An arginine on a strand of the target, the proteic killer suppression protein of Candidatus Thermokryptus mobilis, stands out in this binding site: it meets the starting nanobody through charge, hydrogen bonding and packing alike. All structures and binding outcomes here are computed, not measured.

The target sequence is: MKNWDEKKVLHLMKGSKKYITILPYSEFKKMERMVLRGMKVDKRKYDVRFKEELLVDLLSCFKGDVAKMAGFIERVNLLRDEPYPNGCEKLEGEIYKILIDDLFLFYRVDEKLRLITVVLVEVAG

The starting nanobody is: QVQLVESGGGLVQAGGSLRLSCTASGYTSRLDDMAWYRQAPGKERELVAAIIDDSDKRYADSVKGRFTISRDNTKNTVSLQMDSLKPEDTAVYYCNAQTLDARPVRSYDFWGQGTQVTVSS

The two are predicted to dock like this:
Amino acid sequence: MKNWDEKKVLHLMKGSKKYITILPYSEFKKMERMVLRGMKVDKRKYDVRFKEELLVDLLSCFKGDVAKMAGFIERVNLLRDEPYPNGCEKLEGEIYKILIDDLFLFYRVDEKLRLITVVLVEVAG
Amino acid sequence: QVQLVESGGGLVQAGGSLRLSCTASGYTSRLDDMAWYRQAPGKERELVAAIIDDSDKRYADSVKGRFTISRDNTKNTVSLQMDSLKPEDTAVYYCNAQTLDARPVRSYDFWGQGTQVTVSS
């Protein structure tokens, strides 16, 4: 077995061009487990949802700039991996406040369901 | 103010069925999420099933395929159909409902008083 540590792949070459890429079955199974763990089987992962009523507020905060709103949502979705990032402030009722992209994000963490609910977004300053 | 009232518990033989029901009284708006938890003597309370919003249903592994959660939003009622019951399902079953307001930002977490389910061998 070729050493996997740096590349994790074996390329079958024809001349100087790649023809087939071979991944050992054990590495494929590692990648499969990582994907499953990252999607829902990882007990540290959380689901993130926005309340439906918040959609209008998001469009207002971004003046209808869908690209900026999508980028913001991507950064909010990082809460799936870390629900209590540096800079978050705990409020009452398991509600948290954090600054993302010059917006205050208010969200609840339900540890029993592993569910994060974004309830409010406000422009900072 | 808001009260969750469970019903449908009781004694049943192994292999039997029960249907639990829970209605939120004193609350006319939609509750975001509703769930059933259970607690057996000497154990911690554990999630049995949840319905998030209207459609995202989640089940504990020990009850998948045997239990079905459903809700009726016109009455803020959640139900748990429990089939193929086992002695291990014996516990006090609690109804839970959650909602989250924006103005002001406020979390509400309501619990019923519980209903006993006993499954005999």

Numbering runs sequentially along each chain, not by an antibody scheme, and changed positions always belong to the binder. Around that arginine, R108, the target offers hydrophobic residues (I95, F106, V119, L120) and charged ones (D47, R49, K51, D110). Each trial starts from the best design so far, the baseline, and only improvements carry forward.

Would P to E at position 104 and S to A at position 107 tighten or loosen the grip on the target? Loosen it, by prediction. In CDR3, neither residue at 104 holds a steady contact. Losing the hydroxyl at 107 removes a hydrogen bond to target R108, though alanine packs there, and binder V105 slips off target V119 and L120. Neither change can be blamed alone.

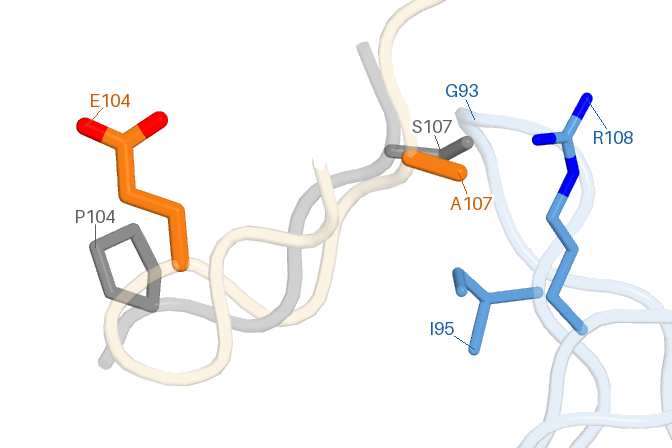
S to A at position 107 and P to E at position 104, with old side chains gray, new ones orange, and target G93, I95 and R108 blue. Throughout, dashed lines are the polar contacts of just the one model drawn; the text follows the consensus of the predictions, so the two can differ.

Is binding diminished with Q to Y at position 98 and V to I at position 105? Yes, predicted binding is greatly diminished. In CDR3, Y98 gives up glutamine's hydrogen bond to target D110 and engages target R108 instead. I105 keeps target I95, F106 and L120 but loses V119. Binder T99 and S107 also lose contacts, suggesting that the added bulk unsettles the loop.

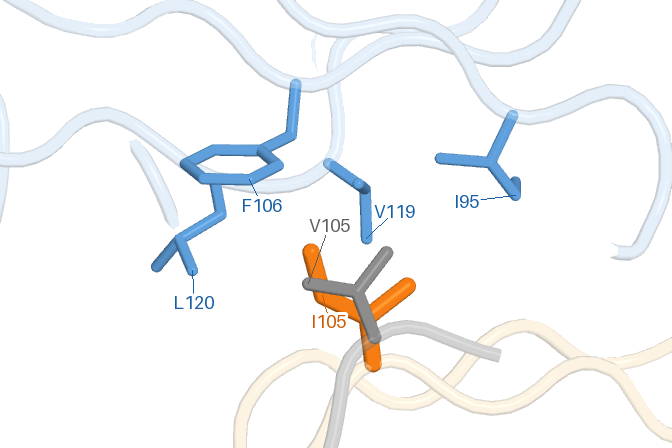
V to I at position 105, with target I95, F106, V119 and L120.

Are L to F at position 31, T to I at position 99 and S to A at position 107 an upgrade over the baseline? Yes, a predicted upgrade, and all three carry forward. Position 31 in CDR1 has no lasting contact either way, and position 99 in CDR3 loses its backbone hydrogen bond to target R108. Binder A107 rests against target I95 and R108, while binder A102 now reaches target L120. These contacts do not clearly explain the gain.

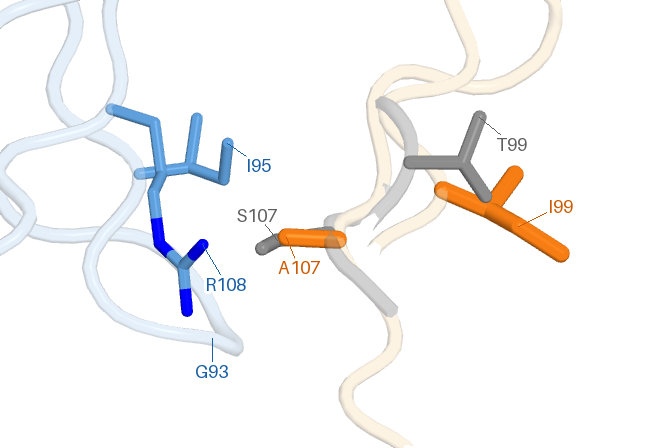
S to A at position 107 and T to I at position 99, with target G93, I95 and R108.

Before D to P at position 32 and A to V at position 50 go on the order sheet, do they hurt binding? Yes, predicted binding suffers badly. Proline removes the CDR1 salt bridge to target K51, while position 50 in CDR2 still only grazes target L113. The binder shifts, losing packing against target K112 and L115. The missing charge and proline's rigid backbone may both contribute.

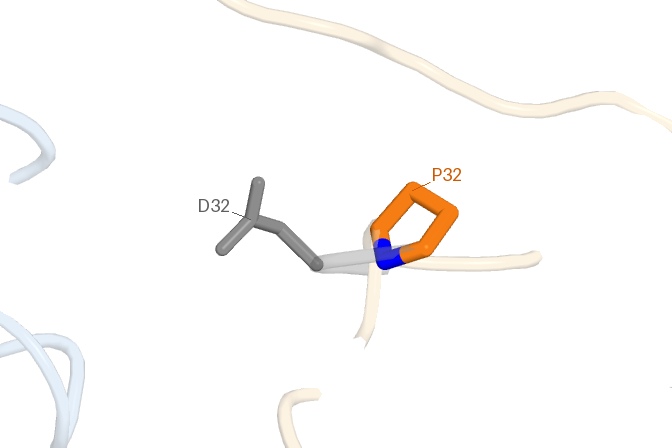
D to P at position 32, with the old binder laid onto the new pose.

Do I to N at position 52 and V to D at position 105 count as gain, loss or neutral? A large predicted loss. In the baseline, I52 of CDR2 lies against target R49 and L115, and binder V105 covers target I95, F106, V119 and L120. The variant cannot be placed reliably, so its contacts are unknown. Polar groups probably suit these spots poorly, since burying them without partners is costly.

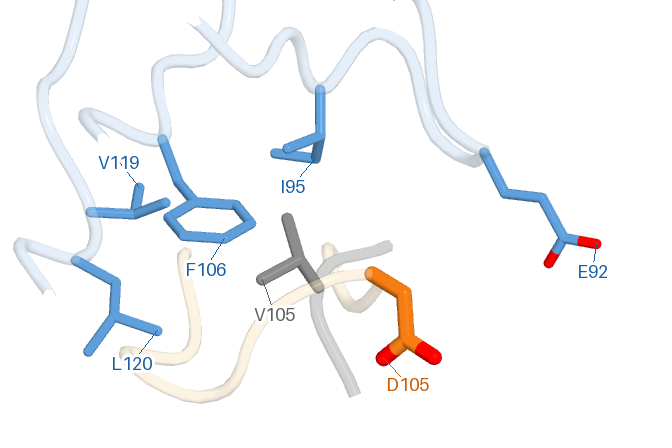
V to D at position 105, with target I95, F106, V119 and L120.

Would A to T at position 50, Q to K at position 98 and A to M at position 102 tighten or loosen the grip? Loosen it sharply, as modelled. Binder T50 gains packing on target L113, and binder M102 moves from target L120 to L54. Lysine at 98 replaces hydrogen bonds to target R108 and D110 with a positive charge beside that arginine. Repulsion is a plausible cause, though it is not isolated.

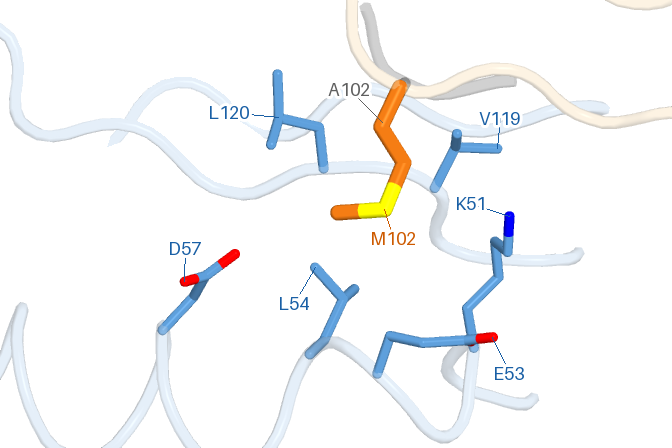
A to M at position 102, with target residues including L54, V119 and L120.

Is binding diminished with D to S at position 32 and A to I at position 107? Yes, it is predicted to fall steeply. Serine drops the salt bridge to target K51. Isoleucine touches target I95 and R108 as alanine does, but binder Q98 loses target D110 and binder L100 loses target R108. Lost charge, crowding or both could be responsible.

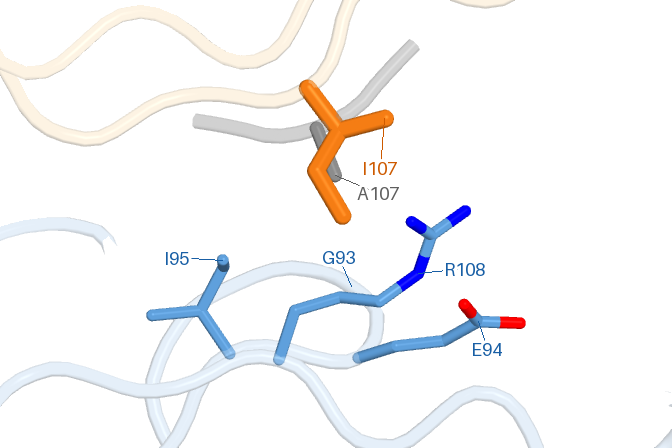
A to I at position 107, with target G93, E94, I95 and R108.

Is A to I at position 102 an upgrade over the baseline? No, it is a predicted downgrade. Alanine sits against target L120, whereas isoleucine only brushes target K51, V119 and L120. Packing on target V119 also passes from binder V105 to L100. This lone change suggests that a bulky, branched side chain fits poorly here, despite the hydrophobic surroundings.

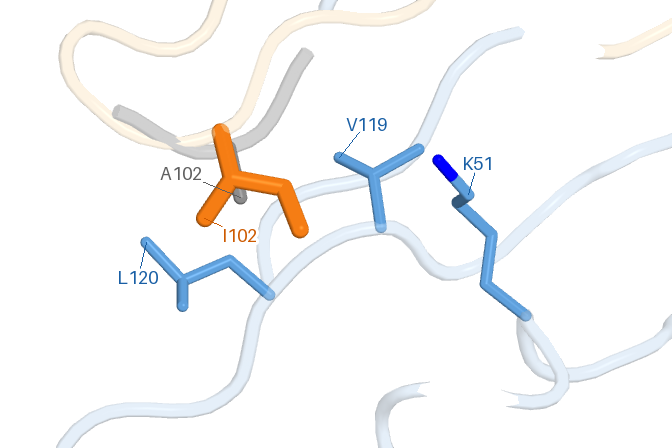
A to I at position 102, with target K51, V119 and L120.

Before anyone orders D to G at position 32, D to Y at position 53 and L to I at position 100, do they hurt binding? Yes, modelled binding suffers. In CDR2, Y53 removes a negative charge near target E52 and leans on target R49. Binder I100 keeps its backbone hydrogen bond to target K51 while trading target T117 for V119. Glycine forfeits the salt bridge to target K51, which may outweigh any new packing.

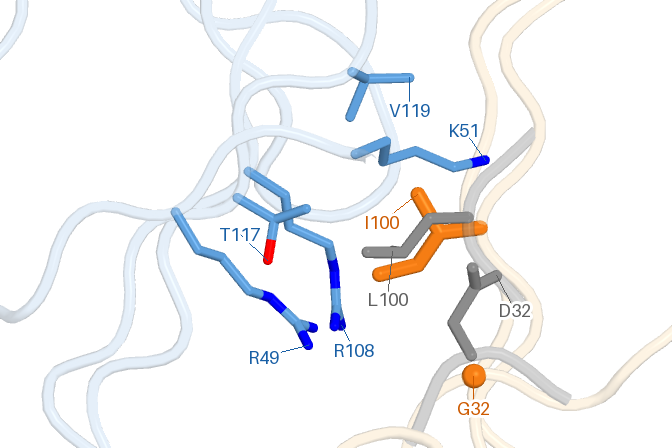
L to I at position 100 and D to G at position 32, with target K51, R108, T117 and V119.

Are D to K at position 33 and A to I at position 50 a gain, a loss or neutral? A predicted loss. The charge reversal in CDR1 swaps a salt bridge to target R49 for one to target D110, but brings lysine close to target R108. Both new side chains meet target L113, while binder framework residue Y37 leaves target K112. Repulsion and lost packing may offset the new contacts.

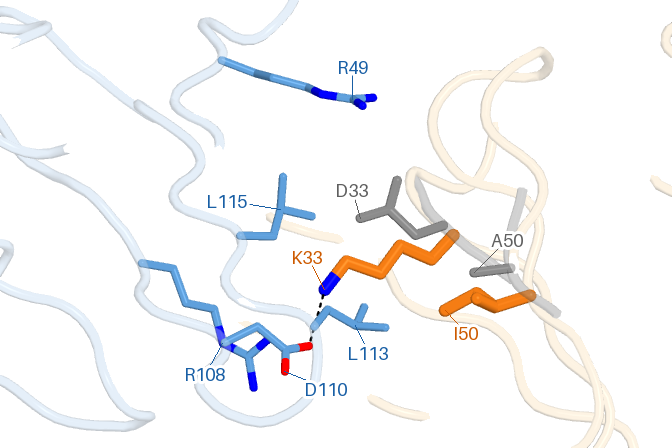
D to K at position 33 and A to I at position 50, with target R49, R108, D110 and L113.

Would D to N at position 33 tighten or loosen the grip? Tighten it, by prediction, and the change joins the baseline. Asparagine gives up the salt bridge to target R49 and only skims target L115. However, D56 of CDR2 takes over that bridge, albeit near the like charge of target D47, and binder D53 no longer sits close to target E52. A neutral residue at 33 may let the binder's nearby acids settle more favorably.

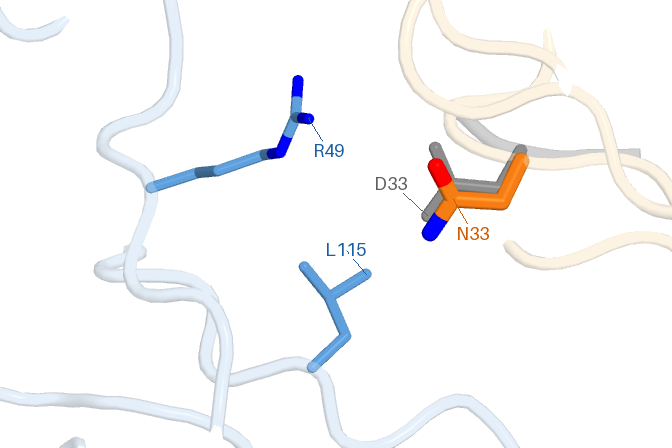
D to N at position 33, with target R49 and L115.

Is binding diminished with L to Y at position 100? Yes, predicted binding is diminished. Tyrosine keeps the backbone hydrogen bond to target K51 and the packing on target T117, and adds target R108 and V119. The contacts do not explain the decline: touching more of the target need not mean fitting better.

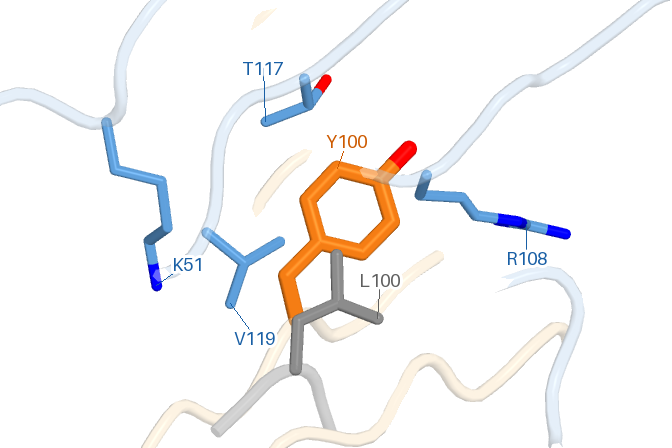
L to Y at position 100, with target K51, R108, T117 and V119.

Are D to G at position 53 and A to S at position 102 an upgrade? No, they are a predicted sideways move, so the baseline stands. Binder D53 has only a glancing contact with target R49 to lose. Serine at 102 exchanges packing on target L120 for a hydrogen bond to the backbone of target V119. The changes may each be neutral, or they may cancel.

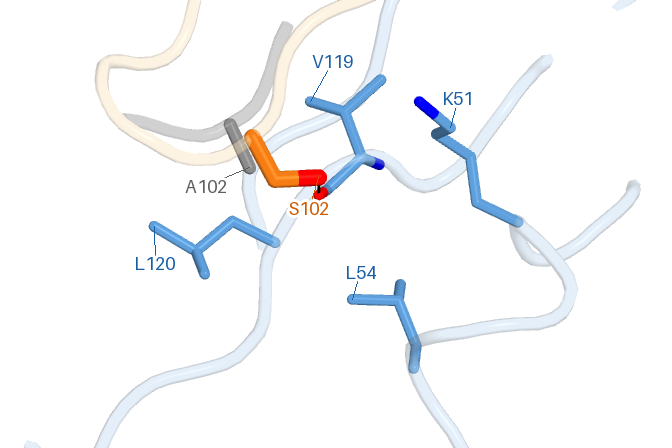
A to S at position 102, with target K51, L54, V119 and L120.

Before S to G at position 29 and R to T at position 103 are ordered, do they hurt binding? No, they are computed to be essentially neutral, and neither is kept. Position 29 in CDR1 has no stable contact in either form. Threonine removes the CDR3 salt bridge to target D57, suggesting that this pairing contributes little.

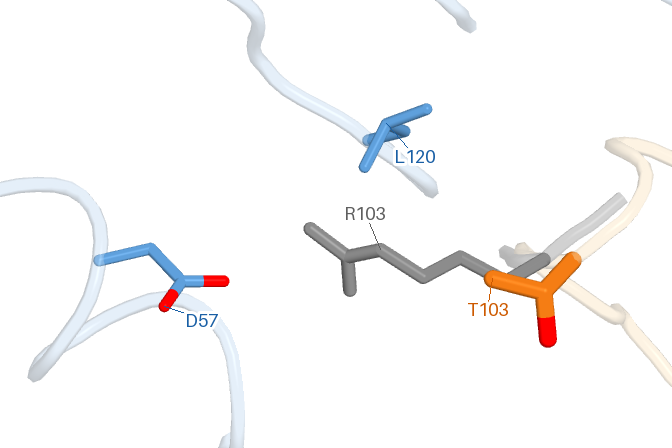
R to T at position 103, with target D57 and L120.

Do D to Y at position 32, D to Y at position 53 and Q to N at position 98 amount to gain, loss or neutral? Loss, by prediction. Binder Y32 replaces the salt bridge to target K51 with packing on target K51 and T117, while binder Y53 hardly reaches the target. Asparagine at 98, shorter than glutamine, misses the hydrogen bond to target D110. Either lost polar contact could matter.

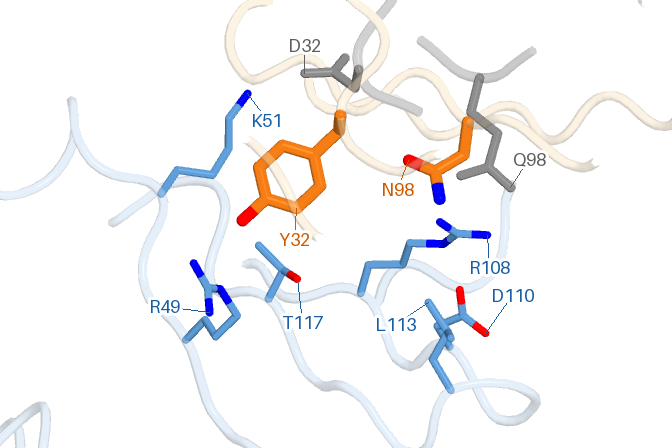
D to Y at position 32 and Q to N at position 98, with target K51, R108, D110 and T117.

Would D to T at position 101 and A to S at position 102 tighten or loosen the grip? Tighten it, as modelled, and both carry forward. Position 101 in CDR3 touches the target only lightly before and after. Serine again bonds to the backbone of target V119, and binder L100 gains packing on that valine. Since serine brings no net gain in its earlier pairing, threonine may make the difference, but it is not tested alone.

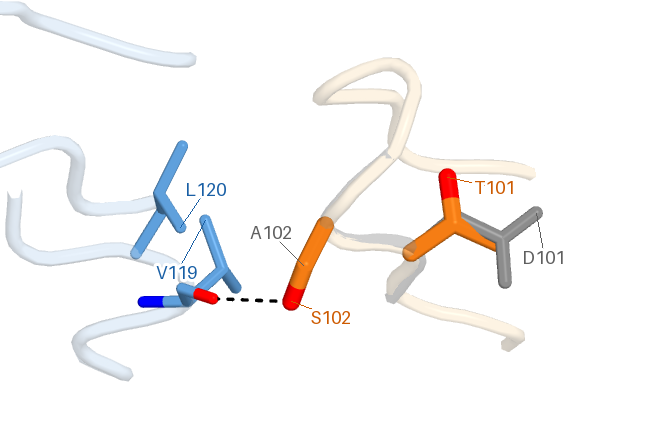
A to S at position 102 and D to T at position 101, with target V119 and L120.

Is binding diminished with K to I at position 57 and A to G at position 107? Yes, it is expected to weaken. Position 57 in CDR2 makes no persistent contact either way. Without alanine's methyl group, position 107 scarcely meets target I95 and R108. Lost packing or added flexibility may outweigh a new salt bridge from binder R106 to target E92.

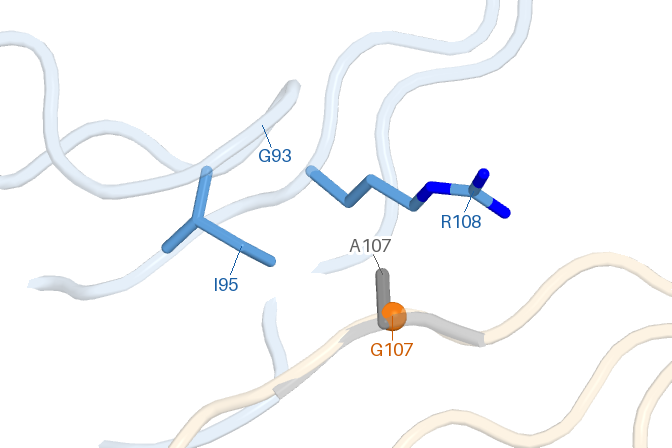
A to G at position 107, with target G93, I95 and R108.

The best design overall carries F31, N33, I99, T101, S102 and A107. It has a confidently modelled interface and is predicted to bind far better than the start.

Its sequence is: QVQLVESGGGLVQAGGSLRLSCTASGYTSRFDNMAWYRQAPGKERELVAAIIDDSDKRYADSVKGRFTISRDNTKNTVSLQMDSLKPEDTAVYYCNAQILTSRPVRAYDFWGQGTQVTVSS

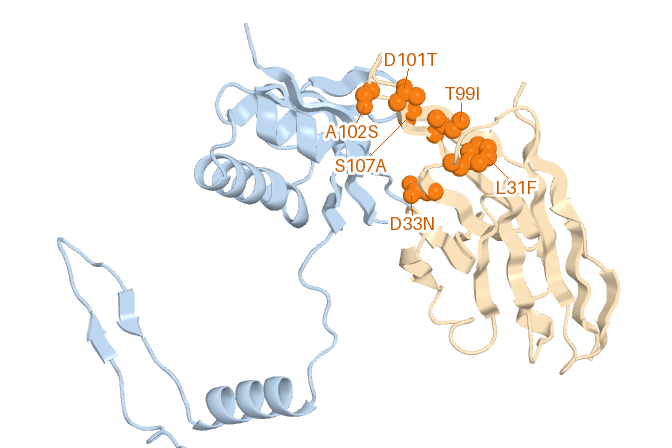
The final complex, with the target pale blue, the binder pale orange and side chains that differ from the start as orange spheres.

Against this target, the predictions favor a binder with medium-sized hydrophobic side chains: L100 against target R108, T117 and V119, V105 against target I95, F106 and L120, and I52 against target L115. Binder Y37, L47 and R58 also contact the target, but are untested.

The favored polar contacts are an acid at 32 for target K51 and glutamine at 98 for target R108 and D110. Every variant replacing either fares worse, though always alongside other changes. Position 33 does best with neutral asparagine, leaving target R49 to binder D56. Small residues suit the remaining CDR3 contacts: serine at 102 for the backbone of target V119, and alanine at 107 for target I95 and R108.

The predictions argue most directly against tyrosine at 100 and isoleucine at 102. Combined changes also suggest avoiding lysine near target R108, polar replacements at 52 and 105, and either isoleucine or glycine at 107.